# Shaping a nanobody against a CHC2 zinc finger protein

The target is a CHC2 zinc finger domain-containing protein from Eubacterium callanderi, possibly just one domain of the full protein. The modelled site spans a helical stretch near its amino terminus and neighboring strands and loops.

Target sequence: MTTKEKADLIKASLTMRELLGMYGLARNSRHNRIPCPIHDGKDRNFSFTDFGFKCFVCGAEGGLVHFVELYRGLSFEAALEEINGRFRLWEDYPELESVESSRNQHKKDS

Starting nanobody (VHH): EVQLQASGGGLVQAGGSLRLSCAASGSIFDDYILAWYRQSPGKERELVAKSAGRFTYDADSVKGRFTISNDAAKNTVDLQMNSLKPEDTAVYYCNARPQGLYGGSYNGDQVWGQGTQVTVSS

The predicted pose of the binder on its target:
Amino acid sequence: MTTKEKADLIKASLTMRELLGMYGLARNSRHNRIPCPIHDGKDRNFSFTDFGFKCFVCGAEGGLVHFVELYRGLSFEAALEEINGRFRLWEDYPELESVESSRNQHKKDS
Amino acid sequence: EVQLQASGGGLVQAGGSLRLSCAASGSIFDDYILAWYRQSPGKERELVAKSAGRFTYDADSVKGRFTISNDAAKNTVDLQMNSLKPEDTAVYYCNARPQGLYGGSYNGDQVWGQGTQVTVSS
Repeated sequence: MTTKEKADLIKASLTMRELLGMYGLARNSRHNRIPCPIHDGKDRNFSFTDFGFKCFVCGAEGGLVHFVELYRGLSFEAALEEINGRFRLWEDYPELESVESSRNQHKKDS
Repeated sequence: EVQLQASGGGLVQAGGSLRLSCAASGSIFDDYILAWYRQSPGKERELVAKSAGRFTYDADSVKGRFTISNDAAKNTVDLQMNSLKPEDTAVYYCNARPQGLYGGSYNGDQVWGQGTQVTVSS
């Protein structure tokens, strides 16, 4: 799969809350606000939606993959692979060159 | 500026099928995240299905029954709804969000279509 296809699969498969959950973040978030994990803030200035985030203090913002880039200090490609290491997304799609149900049948492992 | 118009709602008996269509006034095939949401009276709007590129997602509540797809010839994003249940009764809304390589924007220049009513009788 191309880099764009990997990013598209992530955007189609996950929400920001699920992504934050791989790092133990946002477990008890109210109104989708948490202390910013990027600048390590104490106040709830990191806001997120289903598809992205913004910190109103340090200005960090972006989508699912970019969060991992910033939080982990990874390249874009390494961030894709870290997400897949947890969610196993492209293992469901080598046999599926189309968007069919087989993506969910084989891998629930972490 | 993209505008969305949803259609195809109606009354259908349980077990039936319905196809919703969301017509766009501008190109939606240039890196948009496309979605269908629904809202029943007294409940919050919930995501039903979404797509990014060639990949799709259907929520657990409709898993295996609803399929989102694009129709480039008609410039629409469609929702095929099969095996309908009374609990699928809701107003259905389509949504389009720009996406870049890093994902969608936080505040989004997202657009919403007007809702179309789906009513499933037992």

Both chains are numbered sequentially, without an antibody scheme. Initially, the binder's CDR2 loop lies along the helix: Lys50 hydrogen-bonds to the backbone of target Lys11 and Leu14, Arg54 forms a salt bridge with target Glu5, and Ala52 and Phe55 supply packing. Ile33 of CDR1 rests on target Lys11, while CDR3 reaches target Lys11, Phe76 and the segment from Ser47 to Lys54.

Every structure and effect on binding here is a prediction model's presumably reasonable estimate, and none has been measured.

## 1. Ala52Val

Ala52Val, in CDR2, is computed to be favorable and becomes the current lead. Valine keeps alanine's contacts with target Asp8 and Ala12 and also reaches Lys11. Its extra methyl groups probably fill spare room against the helix.

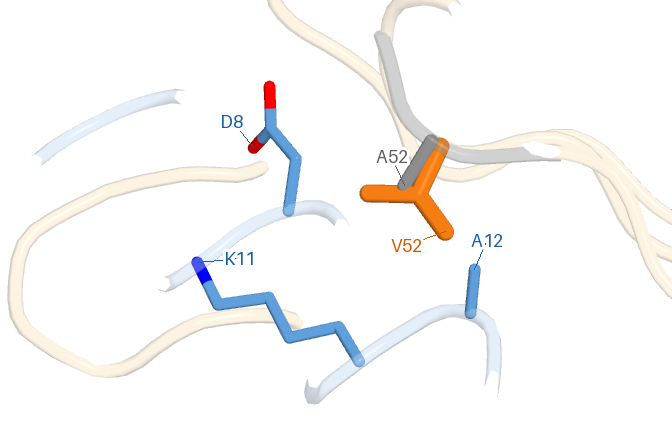
Ala52Val, with the old side chain in gray, the new one in orange, and target Asp8, Lys11 and Ala12 in blue. Throughout, dashed lines are the polar contacts of just the one model drawn; the description keeps to bonds found in a majority of the models.

## 2. Gly53Val

With Gly53Val, the candidate is far less likely to bind, by the model. This CDR2 glycine only grazes target Asp8, and the variant has no reliable placement. Branching may strain the loop, but the contacts cannot establish a cause.

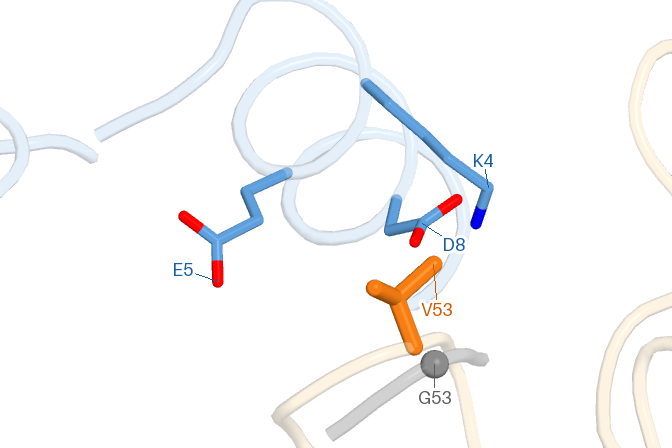
Gly53Val, overlaid on the earlier pose, near target Lys4, Glu5 and Asp8.

## 3. Lys50Asp/Phe55Leu/Tyr57Ser

The CDR2 combination Lys50Asp/Phe55Leu/Tyr57Ser is computed to be strongly unfavorable, and no convincing complex emerges. In the current lead, Lys50 bonds to the target backbone, Phe55 covers target Glu5, Asp8, Leu9 and Tyr93, and Tyr57 meets target Ser110. Aspartate cannot donate lysine's hydrogen bonds, a plausible cost, though any of these mutations could contribute.

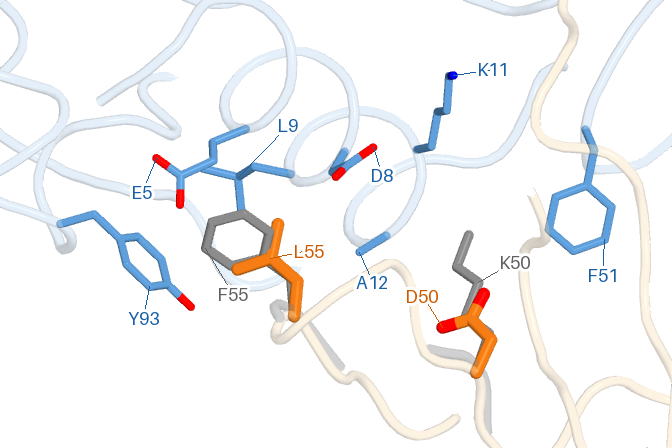
Phe55Leu and Lys50Asp, overlaid on the earlier pose, with target Glu5, Leu9, Lys11, Phe51 and Tyr93.

## 4. Tyr106Arg

Tyr106Arg, in CDR3, makes binding less likely, by the model. Tyrosine hydrogen-bonds to target Ser47 and lies across Phe48, Thr49, Phe53, Lys54 and Phe56. Arginine gives up these contacts and brings its positive charge near target Lys54, so repulsion may explain the accompanying shift in pose.

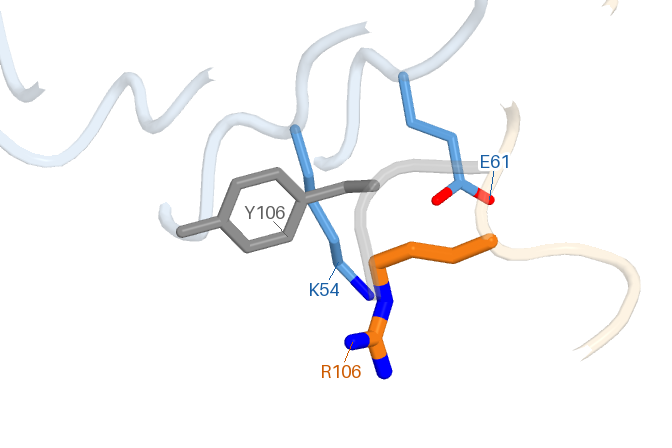
Tyr106Arg near target Lys54 and Glu61, with the old binder overlaid on the new pose.

## 5. Val52Arg/Gln99Arg/Gly100Glu

Together, Val52Arg/Gln99Arg/Gly100Glu are computed to be highly unfavorable. Beforehand, binder Val52 sits against the helix, Gln99 bonds to target Lys11, and Gly100 has no lasting partner. The variant cannot be placed with confidence. Bulky arginines near the positive target Lys11 could both crowd and repel it.

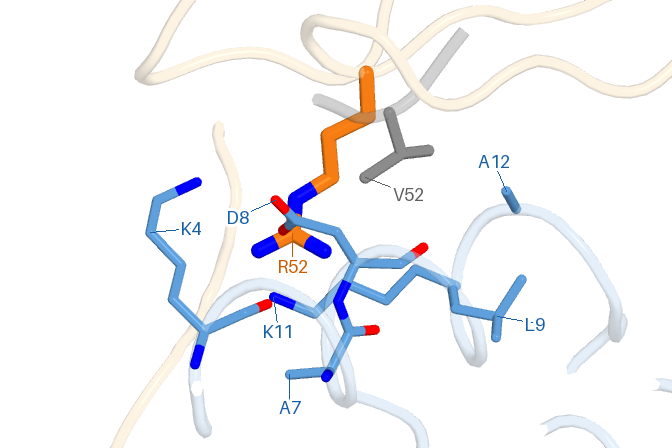
Val52Arg, overlaid on the earlier pose, beside target Asp8, Lys11 and Ala12.

## 6. Arg97Val/Gly100Pro

Arg97Val/Gly100Pro, in CDR3, yields a candidate more likely to bind, by the model, and both mutations carry forward. Valine packs against target Phe51 as arginine does, while the Pro100 backbone gains a hydrogen bond to target Lys11.

The pose shifts: binder Leu101 meets target Phe76, and binder Gly103 bonds backbone to backbone with target Gly63. Binder Gln99 trades a hydrogen bond to target Lys11 for packing, and binder Lys50 leaves target Phe51. Proline may stiffen the loop usefully, but neither mutation is tested alone.

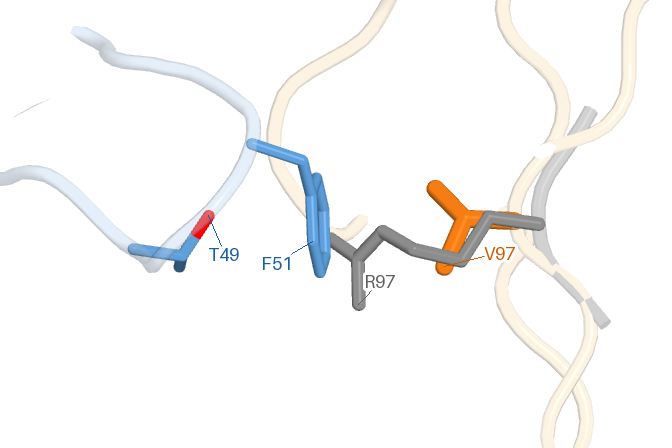
Arg97Val beside target Thr49 and Phe51.

## 7. Val52Gly/Ser105Gly

Val52Gly/Ser105Gly is computed to be very unfavorable. Without its side chain, binder position 52 merely brushes target Asp8 and Ala12, while position 105 in CDR3 stays peripheral. Hydrogen bonds to target Gly63 and Ser47 also disappear, despite new packing on Ser13 and Phe51. A gap against the helix would fit the first candidate's result, though added flexibility may matter too.

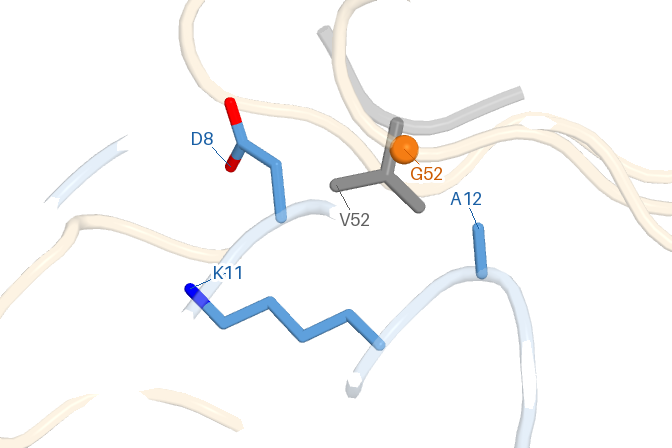
Val52Gly opposite target Asp8, Lys11 and Ala12.

## 8. Tyr57Lys/Gln99Asn/Gly104Ser

The model finds Tyr57Lys/Gln99Asn/Gly104Ser more likely to bind, making this the current lead. In CDR3, the shorter amide of Asn99 hydrogen-bonds to target Asp8 as well as Lys11, and Ser104 gains packing against target Glu61. Binder Lys57 remains at the margin.

Elsewhere, framework Tyr37 meets target Asp50, and binder Lys50 regains target Phe51 and bonds to the backbone of target Ala12. The bond to target Gly63 is lost. A better polar fit seems plausible, although the credit belongs to the whole set.

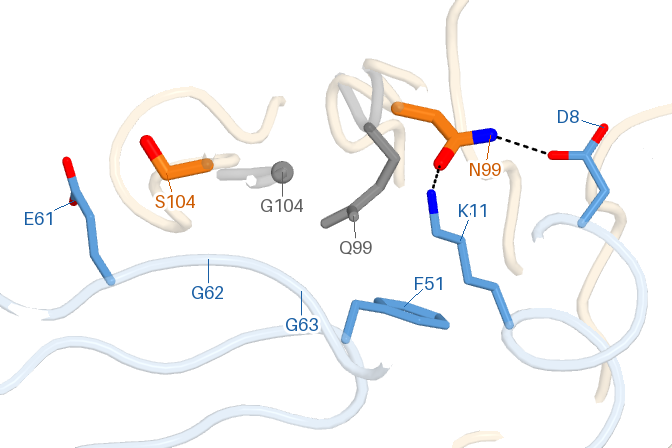
Gln99Asn and Gly104Ser with target Asp8, Lys11, Phe51 and Glu61.

## 9. Phe55Val/Gly103Ala

Phe55Val/Gly103Ala is computed to be sharply unfavorable. Valine retains target Asp8 and Leu9 and adds Ala12, but loses Glu5 and Tyr93. Binder Ala103 loses glycine's faint contact with target His66. The aromatic ring probably spans a surface too broad for valine, though the alanine may share the blame.

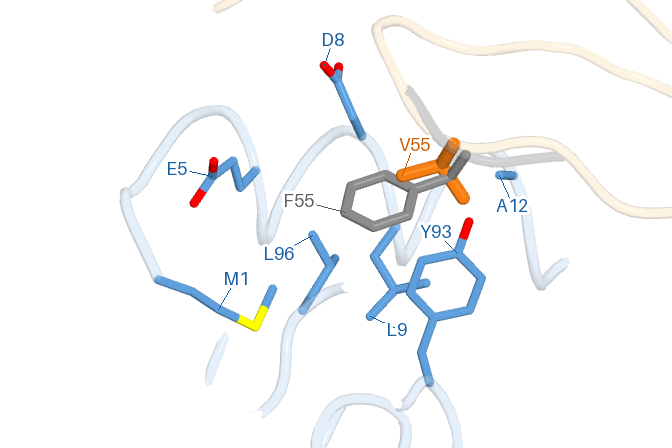
Phe55Val among target Glu5, Asp8, Leu9, Ala12 and Tyr93.

## 10. Ile33Phe

Ile33Phe, in CDR1, leaves the candidate much less likely to bind, by the model. Either side chain contacts target Lys11 and Phe51, but with phenylalanine, binder Tyr37 loses target Asp50 and binder Lys50 loses target Phe51. The larger ring appears to keep its own contacts at its neighbors' expense.

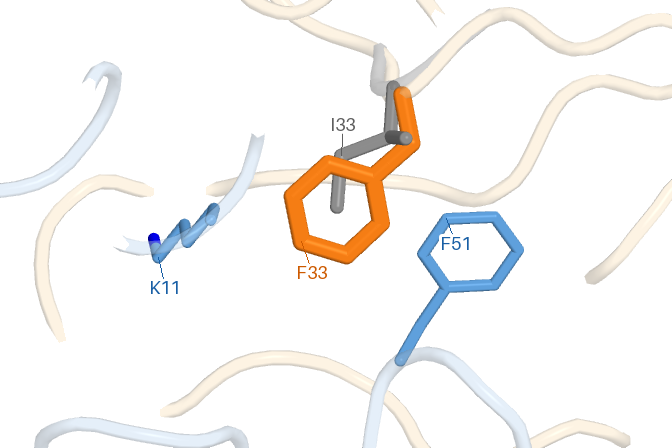
Ile33Phe beside target Lys11 and Phe51.

## 11. Lys50Leu/Gly53Ile/Asn107Ser

The set Lys50Leu/Gly53Ile/Asn107Ser is computed to be unfavorable. Leucine preserves packing against target Ala12 and Phe51 but cannot reproduce lysine's hydrogen bonds to the backbone, a likely cost. Binder Ser107 loses target Gly52, while binder Ile53 skims target Lys4 and Asp8. A branched residue at 53 therefore does not always prevent a modelled complex.

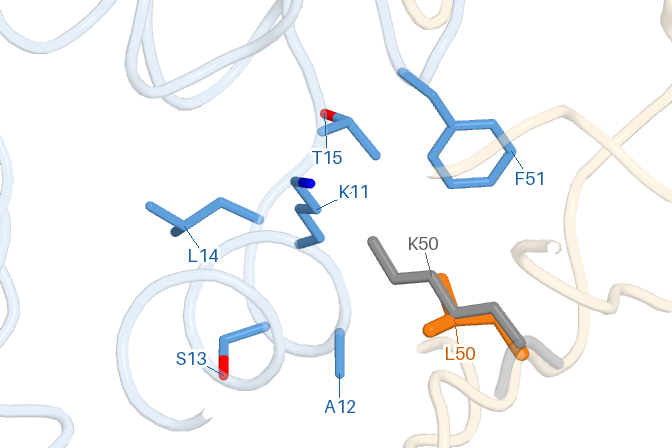
Lys50Leu near target Lys11, Ala12, Leu14 and Phe51.

## 12. Tyr106Met

Tyr106Met is computed to be roughly neutral, and the current lead keeps tyrosine. By now that ring rests only on target Lys54, and methionine finds no stable partner. Its once broad contact has already shrunk, which may explain why replacement costs so little.

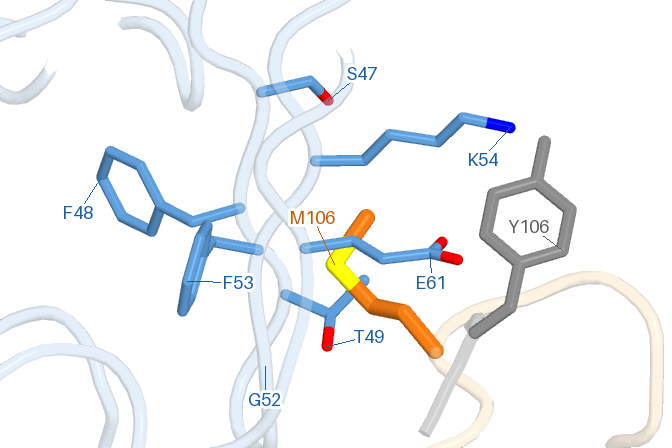
Tyr106Met with target Ser47, Thr49, Phe53 and Lys54.

## 13. Arg54Lys/Lys57Phe/Asn107His

With Arg54Lys/Lys57Phe/Asn107His, binding is about as likely as before, by the model, so the current lead stands. Binder Lys54 preserves the salt bridge to target Glu5, suggesting that either positive side chain serves. Binder Phe57 hardly reaches target Ala12, and position 107 exchanges target Gly52 for Thr49.

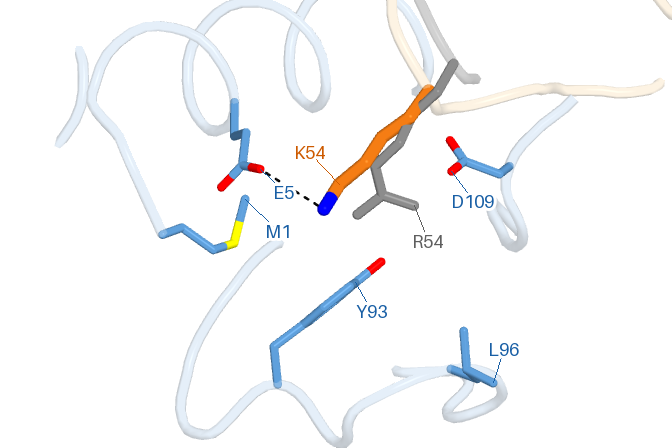
Arg54Lys near target Met1, Glu5 and Tyr93.

## 14. Phe55Leu/Gly103Met

Phe55Leu/Gly103Met is computed to be unfavorable. Like valine, leucine picks up target Ala12 but misses Glu5 and Tyr93. Binder Met103 packs against target Lys11 and Gly63 and restores the backbone bond to the latter, while binder Ser104 loses target Glu61. The gains seem insufficient to offset the losses, again pointing to the ring's reach.

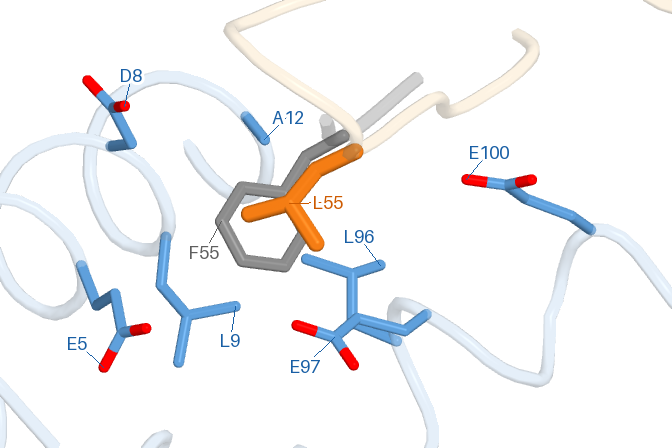
Phe55Leu facing target Glu5, Asp8, Leu9 and Ala12.

## 15. Ile33Glu/Lys57Met/Asn107Gln

A candidate bearing Ile33Glu/Lys57Met/Asn107Gln is less likely to bind, by the model. Target Phe51 loses binder residues 33 and 50, though it gains Gln110. Binder Met57 settles on target Ala12, whose bond to binder Lys50 disappears, and binder Gln107 loses target Gly52. Charged glutamate may suit the aromatic patch poorly, but its effect is not isolated.

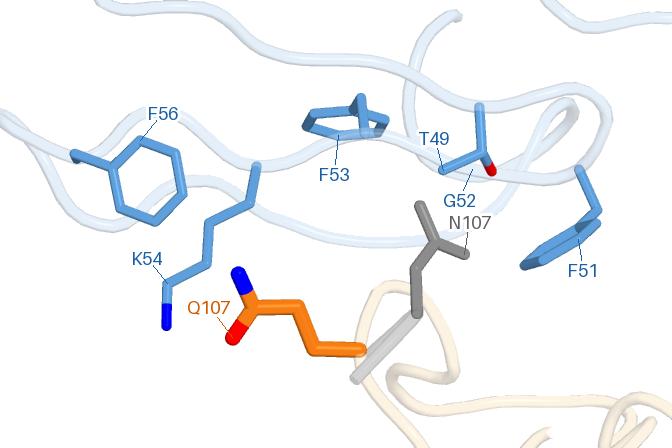
Asn107Gln near target Thr49, Phe51, Gly52 and Lys54.

## 16. Ala35Phe

Ala35Phe, in CDR1, is computed to be unfavorable. The new ring contacts target Phe51 just as alanine does, but binder Ile33 and Lys50 both lose their hold on that residue. Extra bulk presumably disrupts an already snug pocket.

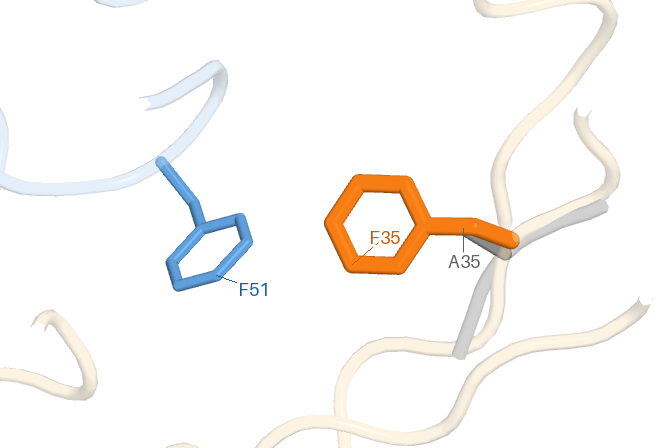
Ala35Phe beside target Phe51.

## 17. Phe29Ile/Asp30Ser/Asn107Met

Phe29Ile/Asp30Ser/Asn107Met leaves predicted binding essentially unchanged and is not carried forward. The CDR1 positions have little or no target contact either way. Binder Met107 trades target Gly52 for Ser47, Phe48, Thr49, Phe53 and Lys54. The contacts do not explain why this wider packing brings no net gain.

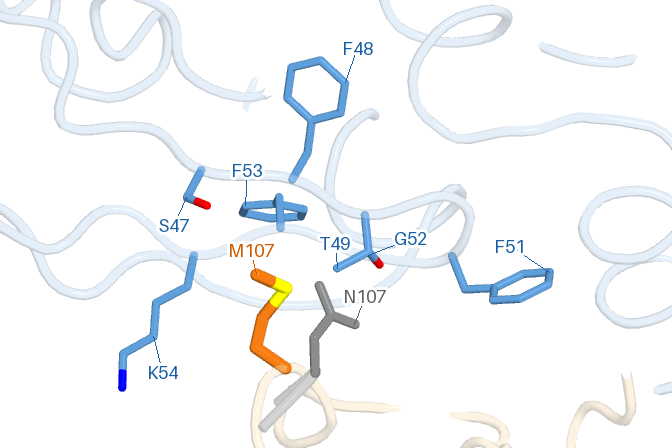
Asn107Met alongside target Ser47, Phe48, Thr49, Gly52, Phe53 and Lys54.

## The resulting design and the target's preferences

The best design is candidate 8, carrying Ala52Val/Tyr57Lys/Arg97Val/Gln99Asn/Gly100Pro/Gly104Ser. By the model, it is far more likely to bind than the starting nanobody, and its interface is predicted with confidence.

Final sequence: EVQLQASGGGLVQAGGSLRLSCAASGSIFDDYILAWYRQSPGKERELVAKSVGRFTKDADSVKGRFTISNDAAKNTVDLQMNSLKPEDTAVYYCNAVPNPLYGSSYNGDQVWGQGTQVTVSS

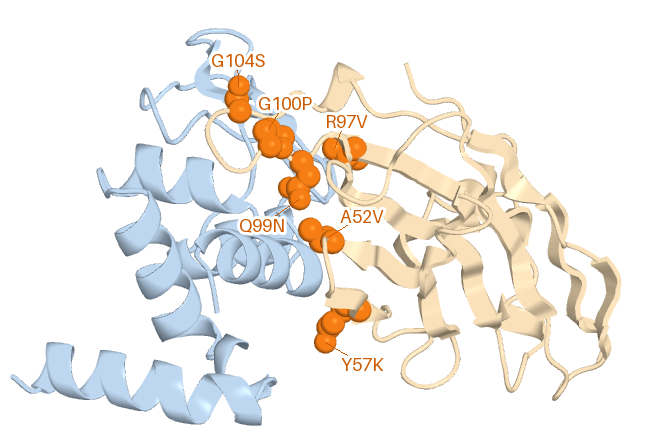
The whole final complex, with the target pale blue, the binder pale orange, and side chains that differ from the start as orange spheres.

Along the target helix, the predictions favor a compact hydrophobic valine at binder position 52, an aromatic ring at 55 reaching target Tyr93, and a positive charge at 54 facing target Glu5. They also favor lysine at binder position 50, donating hydrogen bonds to the backbone where the helix ends.

Around target Phe51, they favor modest nonpolar side chains: binder Ile33, Ala35 and Val97. In CDR3, Asn99 and Pro100 offer hydrogen bonds to the helix, Leu101 and Tyr102 cover target Phe76, and Ser104 meets target Glu61, although this loop's retained mutations are supported only in groups. Binder positions 29, 30, 57 and 107 appear more tolerant.

The predictions argue against bulky rings at binder positions 33 and 35, valine at 53, and arginine at 106 near target Lys54. With less certainty, because these mutations come in combinations, they also discourage glycine or arginine at 52, smaller aliphatic residues at 55, and giving up Lys50.